Designing a nanobody against a type-4 uracil-DNA glycosylase

The target is a bacterial type-4 uracil-DNA glycosylase, a repair enzyme that removes uracil from DNA. The site is a mostly helical surface with adjoining loops.

Target sequence: MSEYEELRAACLQCTACALAEKRRQVVFGVGPVPCDLMLIGEAPGADEDEQGIPFVGRAGQLLTKMLSSVNINREADIYIANICKCRPPENRNPEPEEANACKHWLQDQIRLVQPRIMVLAGSVAMRNMLGEEMPGITKARGQWTVCEGIDTLIIFHPSYLLRNASSAVGSPKWLTWQDLRAVKSALEYKKLEGQES

Starting nanobody: EVQLLESGGGLVQPGGSLRLSCAASGFSSDYVEDSWVRQAPGKGPEWVSGIVWIIDLTYYADSVKGRFTISRDNSKNTLYLQMNSLRAEDTAVYYCARSKGGDPGSVSGIDYRGQGTLVTVSS

A model of the two together, with the target as the first chain:
């Protein structure tokens, strides 16, 4: 087994925090390994918990369409994971203790996936990866930073787009489309740098 | 091979309406944005409207906002531009265009366009 498959197998058996008590299964992550693009969300919801795959509920389906709209293929071009691998009861936000207990899995995923670009989707992912002092998501989205030594863009969580479904210029959907276009452009720039090496 | 075939142009009086159509064929799934571009006599091309159909996102140049509506019938692979309240300055050759994604509201990065259909707004 590859190191990635060994990591996944170990994570599927994890009982390091209380979320293990009521989960149906661990939602480790999905995508190519290695992969130039990695997206990190918050935690599994009901559909993810049932299927064992991140971002497959209504918000995840919208994310898939948003990625497709900028020619990022969810199956081939992106590795998708969450801060927490287990569903919180009633879909509450993860507690700090739960996120901290789970963090080493994500750190190892980043090391093995080797992304050149990361995307943090939503305030929970943003604050867990970059710190509690970050401004609110509305101000932070669309800004590039460095996370774990990797060029990183902050975007709205897709669930916010579901609750704010306007297609108007300036809407959350419009802004997320612009953010994902920026991700696509950055990926293309990285490919050109690689070809020069 | 790819094709874009515009139709529906013609002569119309100010305040009138026209509906342009564009039939598309032969495009792969990585063409994600349709647009309308127009070119008036003696001027450069001007982006008019765009649609990213998979996310139901439409947007317009300020000069046509509120008067023009872009739409697409995915079952027929056909793009439309409904033009209402037409003005003399709308006189142009109208092209449909398709791209793998470029800068919003720009003629740059358009991968394909049709031969165009002439719209003349004149009394």
């Amino acid at each position: 087994m590859s190191e990635y498959e060994e990591l996944r197998a170990a994570c599927l058996q994890c009982t390091a925090c209380a979320l293990a008590e009521k989960r149906r299964q661990v939602v480790f992550g999905v995508g190519p390994v290695p992969c130039d693009l990695m997206l990190i969300g918050e935690a599994p919801g009901a559909d993810e918990d049932e299927q064992g795959i991140p971002f497959v509920g209504r918000a995840g389906q919208l994310l898939t369409k948003m990625l497709s709209s900028v020619n990022i293929n969810r199956e081939a071009d992106i590795y998708i994971a969450n801060i927490c691998k287990c569903r919180p009861p009633e879909n509450r936000n993860p507690e700090p203790e739960e996120a901290n207990a789970c963090k080493h899995w994500l750190q190892d995923q980043i090391r093995l996936v080797q992304p050149r670009i990361m995307v943090l989707a939503g305030s929970v992912a943003m604050r867990n990866m970059l710190g509690e002092e970050m401004p609110g998501i509305t101000k932070a989205r669309g800004q590039w930073t460095v996370c774990e030594g990797i060029d990183t863009l902050i975007i709205f969580h897709p669930s916010y787009l579901l609750r704010n479904a306007s297609s108007a210029v300036g809407s959350p959907k419009w802004l997320t489309w612009q953010d994902l276009r920026a991700v696509k452009s950055a990926l293309e720039y990285k490919k050109l740098e690689g070809q020069e090496s | 091979e790819v094709q874009l075939l515009e139709s529906g142009g013609g002569l119309v009086q100010p305040g009138g309406s026209l509906r342009l159509s564009c039939a598309a064929s032969g495009f792969s799934s990585d063409y994600v944005e349709d647009s309308w571009v127009r070119q008036a006599p003696g001027k450069g091309p001007e982006w008019v409207s765009g649609i990213v159909w998979i996310i139901d996102l439409t947007y317009y140049a300020d000069s046509v906002k509120g008067r023009f509506t872009i739409s697409r019938d995915n079952s027929k692979n056909t793009l439309y531009l409904q033009m209402n309240s037409l003005r003399a300055e709308d006189t142009a050759v109208y092209y449909c265009a398709r791209s793998k994604g470029g800068d919003p509201g720009s003629v740059s990065g358009i991968d394909y366009r049709g031969q165009g259909t002439l719209v003349t707004v004149s009394s």

All structures here are computed, and every effect reflects a model's assessment of the interface rather than a measurement. Residues are numbered sequentially along each chain, without an antibody numbering scheme. Mutations are always in the binder, whose binding loops are CDR1, CDR2 and CDR3. Each design is compared with the parent sequence, the best so far, and its mutations are kept only where stated.

In CDR1, Val32 rests against target Ser69, while Asp103 in CDR3 grazes target Arg181. What follows from p.Val32Pro with p.Asp103Gly?

Prediction: Predicted affinity is lower. Pro32 still meets Ser69, but binder Lys100 loses its backbone hydrogen bond to target Asn71, and binder Pro104 leaves Arg181. A flexible glycine may loosen CDR3, though either mutation could be responsible.

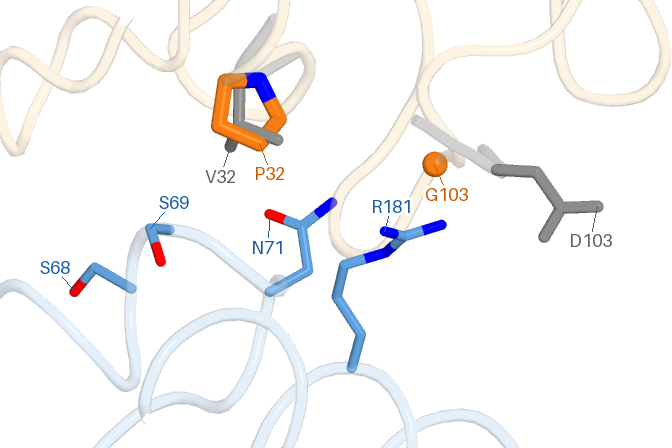
The mutations p.Val32Pro and p.Asp103Gly near target Ser69, Asn71 and Arg181, with old side chains gray, new ones orange and target residues blue. In every panel, a dashed line is a polar contact in that particular model; a bond that most other predictions lack is treated as absent in the text.

Tyr59 in CDR2 lies against target Trp174 and Trp177. How does the larger ring of p.Tyr59Trp fare?

Prediction: It is expected to reduce affinity. Trp59 keeps Trp177 but loses Trp174, although binder Leu57 gains target Ser167. Tyrosine seems to fit the tryptophan pair better.

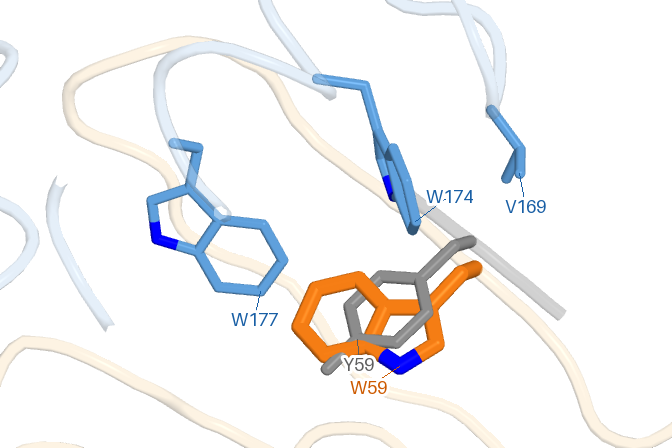
The mutation p.Tyr59Trp beside target Val169, Trp174 and Trp177.

Asp56 in CDR2 makes a backbone hydrogen bond to target Ser167. What if p.Asp56Gln accompanies p.Tyr59Thr, which replaces the ring against the tryptophans?

Prediction: The pair is predicted to destabilize the complex greatly. No reliable binding arrangement emerges, so lost aromatic packing is only a possible cause.

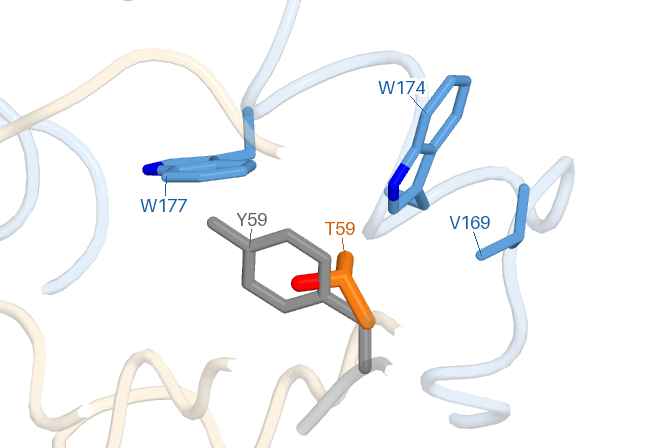
The mutation p.Tyr59Thr beside target Val169, Trp174 and Trp177.

Ile54 in CDR2 contacts target Lys65 and Ser69. Does moving its side-chain branch with p.Ile54Leu matter?

Prediction: Predicted binding is essentially unchanged, and Ile54 stays. Leucine keeps Ser69 and trades Lys65 for target Ser68, apparently an even exchange.

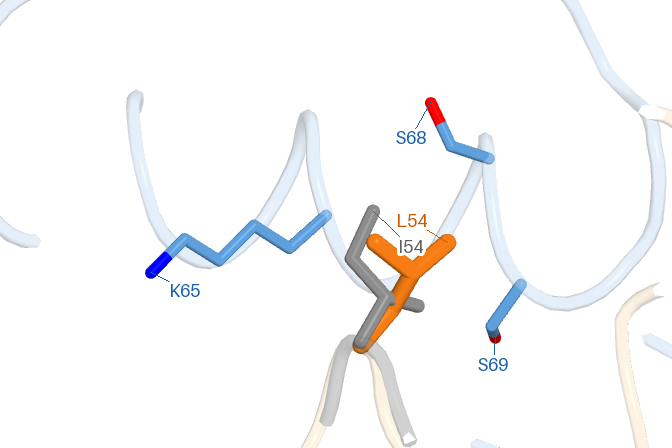
The mutation p.Ile54Leu with target Lys65, Ser68 and Ser69.

Thr58 in CDR2 only brushes target Ser167, as Gly101 in CDR3 does target Arg181. What do p.Thr58Tyr and p.Gly101Gln do together?

Prediction: Predicted affinity is much higher, and both enter the parent sequence. Tyr58 and its neighbour Leu57 now pack against Ser167, while Gln101 lightly reaches target Arg181, Lys184 and Ser185. The larger side chains probably fill unused space, but their contributions cannot be separated.

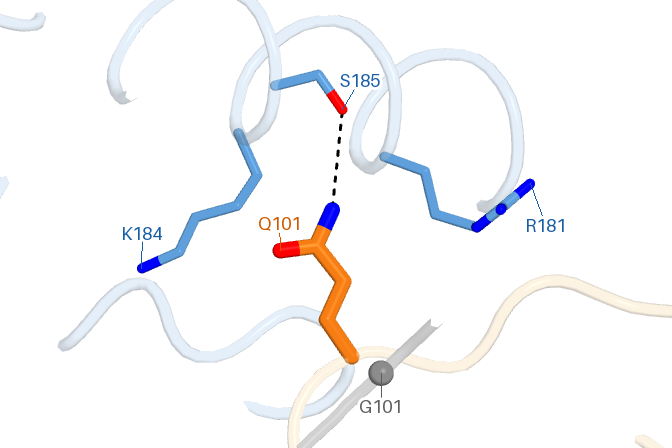
The mutation p.Gly101Gln with target Arg181, Lys184 and Ser185.

Binder Val32 still sits against target Ser69. What does p.Val32Pro do alone in this parent sequence?

Prediction: It is predicted to stabilize the complex and is kept. Pro32 touches both Ser69 and target Asn71. Binder Glu33 gains packing against target Trp177 and a salt bridge to target Arg181, while binder Asp103 loses its own bridge to that arginine. Binder Gln101 adds a hydrogen bond to the Arg181 backbone. Proline may hold CDR1 in a useful shape, and its earlier setback could reflect either the accompanying glycine or the different parent.

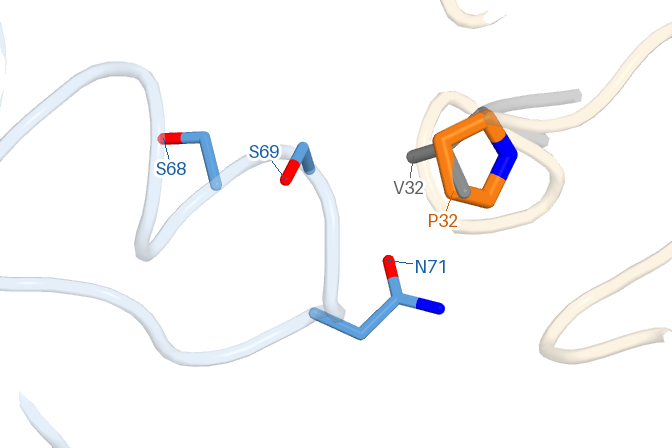
The mutation p.Val32Pro near target Ser68, Ser69 and Asn71.

With binder Pro32 against target Ser69 and Asn71, what is the effect of p.Pro32Leu?

Prediction: Predicted binding is sharply reduced. Like valine, leucine contacts only Ser69, suggesting that proline's compact, constrained ring matters more than hydrophobic bulk.

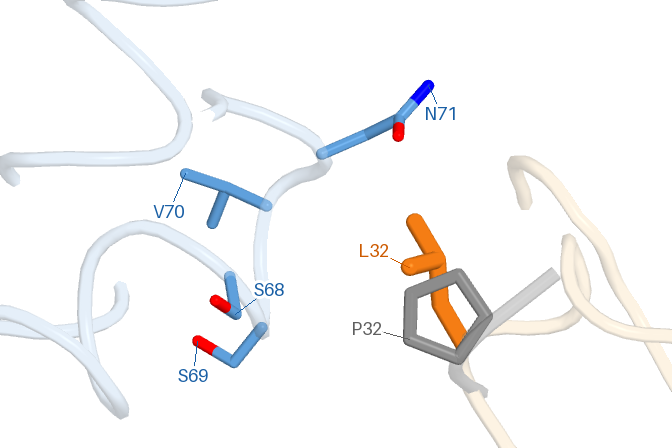
The mutation p.Pro32Leu near target Ser69, Val70 and Asn71.

Binder Glu33 engages target Trp177 and Arg181, and binder Gln101 hydrogen bonds to target Ser185 and the Arg181 backbone. How do p.Glu33Ala and p.Gln101Phe fare?

Prediction: They are expected to reduce affinity greatly. Ala33 makes no lasting contact, and Phe101 lies against target Lys184 without the hydrogen bonds. Binder Asp103 regains its bridge to Arg181, apparently too little to offset the polar contacts lost.

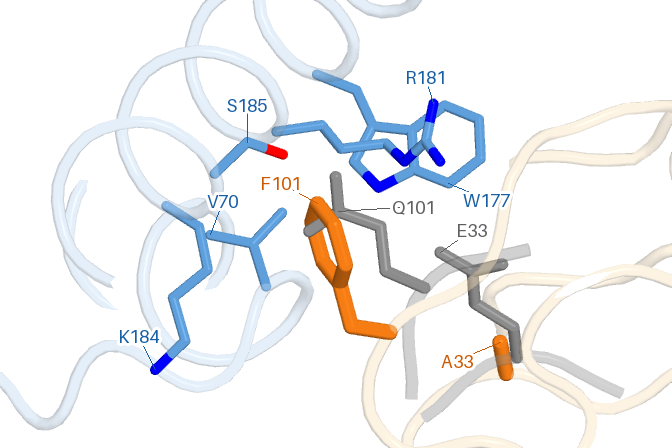
The mutations p.Gln101Phe and p.Glu33Ala with target Trp177, Arg181, Lys184 and Ser185.

Tyr31 in CDR1 skims target Asn71. What happens when p.Tyr31Phe is joined by p.Gln101Tyr, replacing the same hydrogen-bonding glutamine?

Prediction: Predicted affinity is much lower. Phe31 has no persistent contact, Tyr101 meets only target Lys184, and binder Glu33 loses target Trp177 and Arg181. Disruption around the arginine is again a plausible cause.

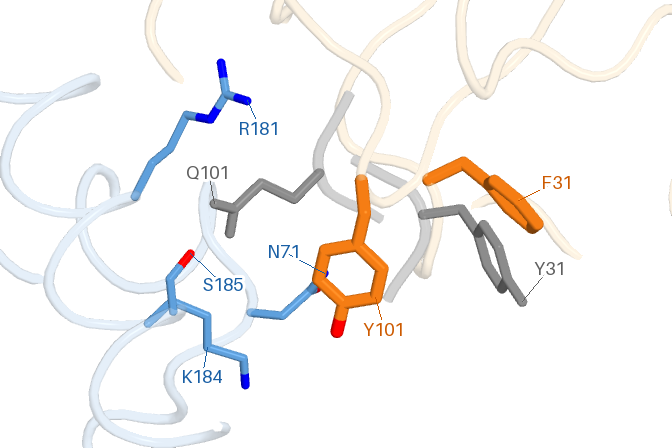
The mutations p.Gln101Tyr and p.Tyr31Phe with target Asn71, Arg181, Lys184 and Ser185.

Ser29 in CDR1 just reaches target Asn71, and binder Ile54 leans on target Lys65 and Ser69. What comes of p.Ser29Pro with p.Ile54Pro?

Prediction: The pair is predicted to diminish binding. Pro29 has no stable contact, and Pro54 retains only Ser69. Lost packing or an unsuitable backbone constraint could explain this.

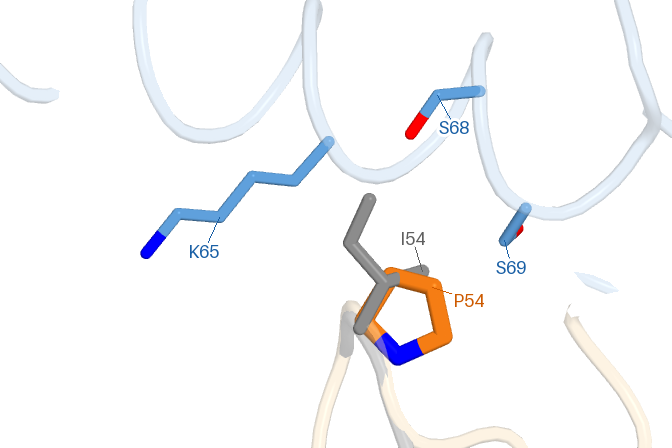
The mutation p.Ile54Pro beside target Lys65, Ser68 and Ser69.

Binder Tyr59 spans the target's tryptophan pair, while binder Gln101 bonds to target Arg181 and Ser185. What about p.Tyr59Leu with p.Gln101Trp?

Prediction: Predicted binding is greatly reduced. Leu59 loses target Trp174, and binder Glu33 leaves target Trp177. Trp101 covers target Arg181, Lys184 and Ser185 without hydrogen bonding, so its broad packing seems insufficient to repay the losses.

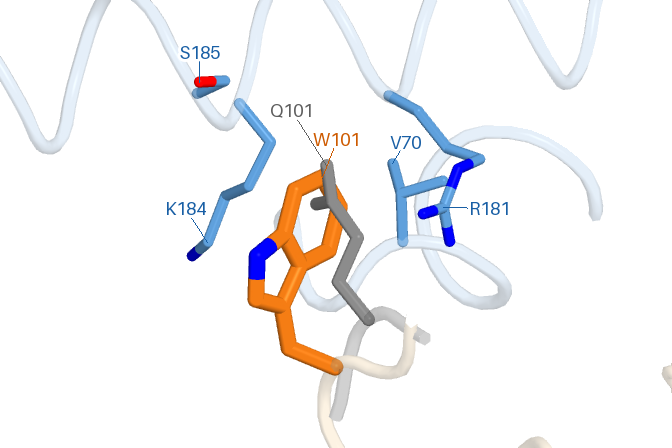
The mutation p.Gln101Trp beside target Arg181, Lys184 and Ser185.

Ile55 in CDR2 nestles among target Lys65, Met66, Ser69 and Trp177, with a backbone hydrogen bond to target Lys173. Binder Asp103 grazes target Arg181. What follows from p.Ile55Gln and p.Asp103Glu?

Prediction: They are predicted to destabilize the complex severely, and the binder cannot be placed with confidence. A polar amide in isoleucine's largely nonpolar niche is a likely cause, though it is not tested alone.

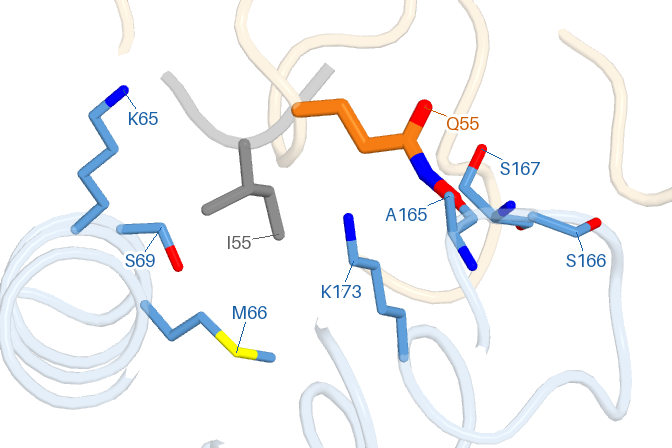
The mutation p.Ile55Gln among target Lys65, Met66, Ser69 and Lys173.

Gly105 in CDR3 has no regular partner, while binder Gln101 bonds to target Arg181 and Ser185. How do p.Gln101Phe and p.Gly105Phe fare?

Prediction: They are expected to enhance affinity, and both join the parent sequence. Phe101 lies along target Arg181 and Lys184, and Phe105 reaches target Trp174. Binder Glu33 loses target Trp177 but keeps its salt bridge. That bridge and the added aromatic contact may explain the contrast with the earlier Phe101 design.

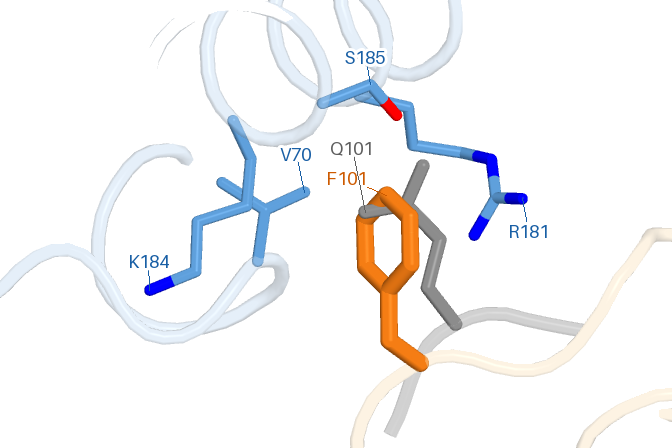
The mutation p.Gln101Phe near target Val70, Arg181, Lys184 and Ser185.

Binder Ile54 remains against target Lys65 and Ser69. What does the polar side chain of p.Ile54Gln do there?

Prediction: Predicted affinity is far lower, with no dependable structure for the complex. Since leucine is tolerated, this position probably needs a sizeable hydrophobic side chain.

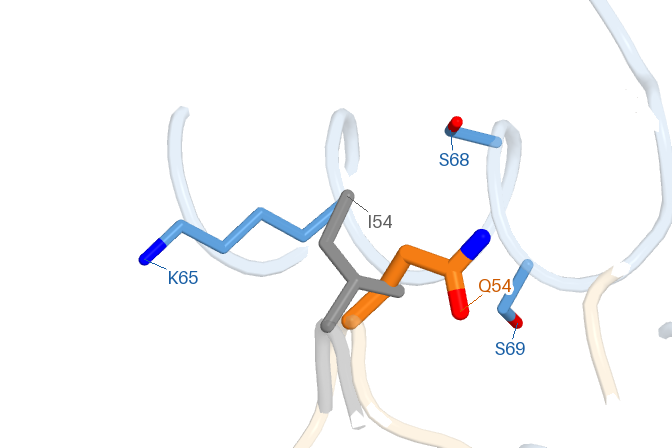
The mutation p.Ile54Gln near target Lys65, Ser68 and Ser69.

Binder Phe101 rests on target Arg181 and Lys184. What if p.Phe101Tyr adds a hydroxyl?

Prediction: This is predicted to diminish binding. Tyr101 keeps Arg181 and hydrogen bonds to its backbone, but loses Lys184. The new bond may not cover the lost packing and the cost of stripping water from the hydroxyl.

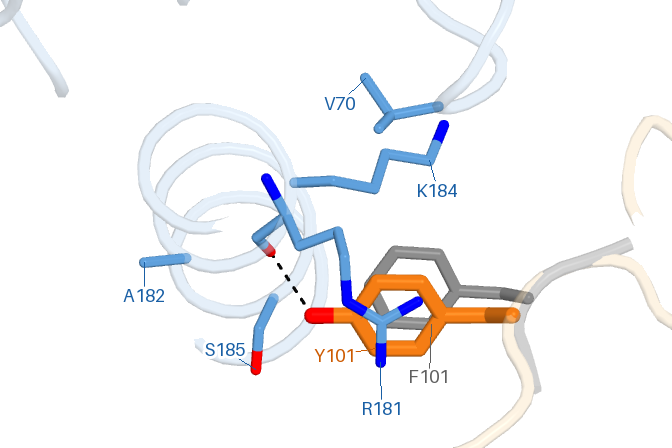
The mutation p.Phe101Tyr with target Arg181, Lys184 and Ser185.

Asp30 in CDR1 has a backbone hydrogen bond to target Asn71. What happens when p.Asp30Thr accompanies p.Phe101Tyr, at the ring against target Arg181 and Lys184?

Prediction: Predicted binding is reduced. Thr30 preserves the backbone bond, while Tyr101 packs against and hydrogen bonds to Lys184 but leaves Arg181. Contacts in CDR2 also shift. In each design that carries it, Tyr101 engages only one of these basic residues, which may be its weakness.

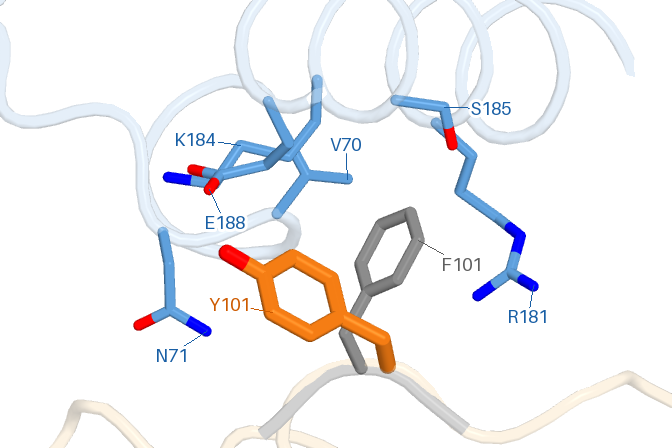
The mutation p.Phe101Tyr with target Asn71, Arg181, Lys184 and Glu188.

Binder Ile55 fills the niche by target Met66, and binder Tyr59 touches target Trp174 and Trp177. What do p.Ile55Leu and p.Tyr59Lys bring?

Prediction: The pair is expected to reduce affinity. Leu55 preserves isoleucine's contacts, whereas Lys59 exchanges Trp177 for target Val169. Among other shifts, binder Tyr58 loses target Ser167 and binder Lys100 loses target Asn71. The missing ring looks the likelier cause, but is not isolated.

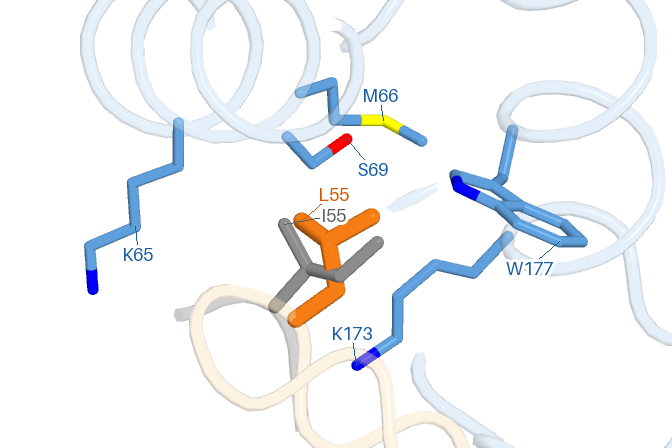
The mutation p.Ile55Leu among target Lys65, Met66, Ser69 and Trp177.

Leu57 in CDR2 contacts target Ser167, Trp174 and Trp177, and Lys100 in CDR3 makes a backbone hydrogen bond to target Asn71. What results from p.Leu57Thr with p.Lys100Thr?

Prediction: Predicted affinity is much lower, and the binder's placement is too uncertain to assign contacts. Threonine may cover the tryptophans poorly at position 57, or alter the loop at position 100.

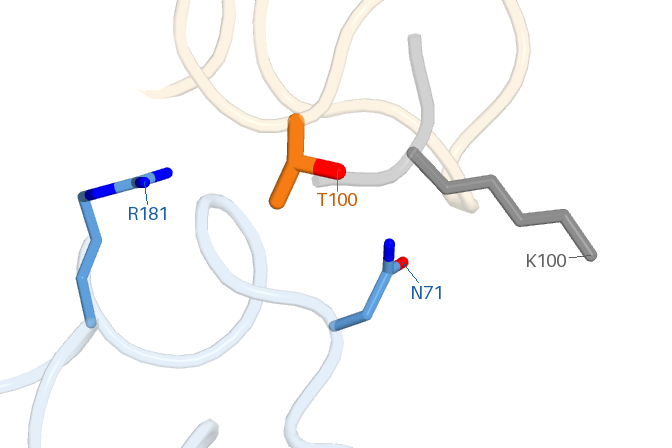
The mutation p.Lys100Thr, overlaid on the parent's pose, near target Asn71 and Arg181.

The best design overall carries p.Val32Pro, p.Thr58Tyr, p.Gly101Phe (by way of glutamine) and p.Gly105Phe. Its interface is modelled confidently, and its predicted affinity is much higher than that of the starting nanobody.

Final sequence: EVQLLESGGGLVQPGGSLRLSCAASGFSSDYPEDSWVRQAPGKGPEWVSGIVWIIDLYYYADSVKGRFTISRDNSKNTLYLQMNSLRAEDTAVYYCARSKFGDPFSVSGIDYRGQGTLVTVSS

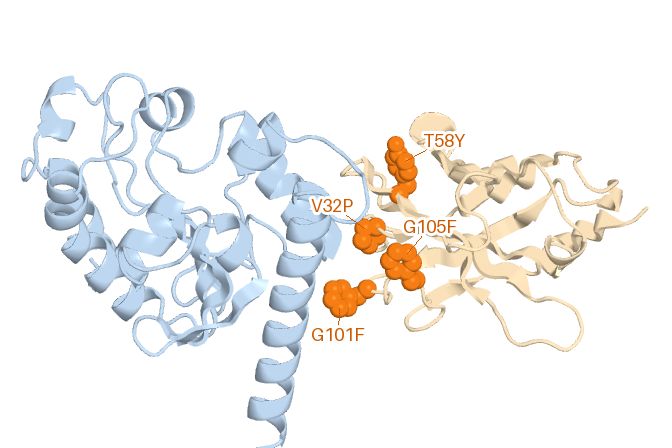
The whole final complex, with the target pale blue, the binder pale orange and side chains that differ from the start as orange spheres.

Against this target, the predictions favor a hydrophobic CDR2, with binder Val52, Ile55, Leu57 and Tyr59 gathered around target Trp177, and isoleucine or leucine at binder position 54. Binder Tyr59 also reaches target Trp174, and every design replacing it has lower predicted affinity. Tyr58 and Phe105 extend the binder's packing to target Ser167 and Trp174 respectively, although neither is tested alone.

Elsewhere on the binder, they favor proline at 32, acidic side chains at 33 and 103 facing target Arg181, and phenylalanine over tyrosine at 101. Binder Pro104 packs against target Trp177 and Arg181, while binder positions 30, 55, 56, 100 and 102 supply backbone hydrogen bonds. The predictions argue against leucine at 32, glutamine at 54 and tryptophan at 59. Less certainly, because the evidence comes from paired mutations, they also disfavor polar side chains at 55 and 57 and removal of the charge at 33.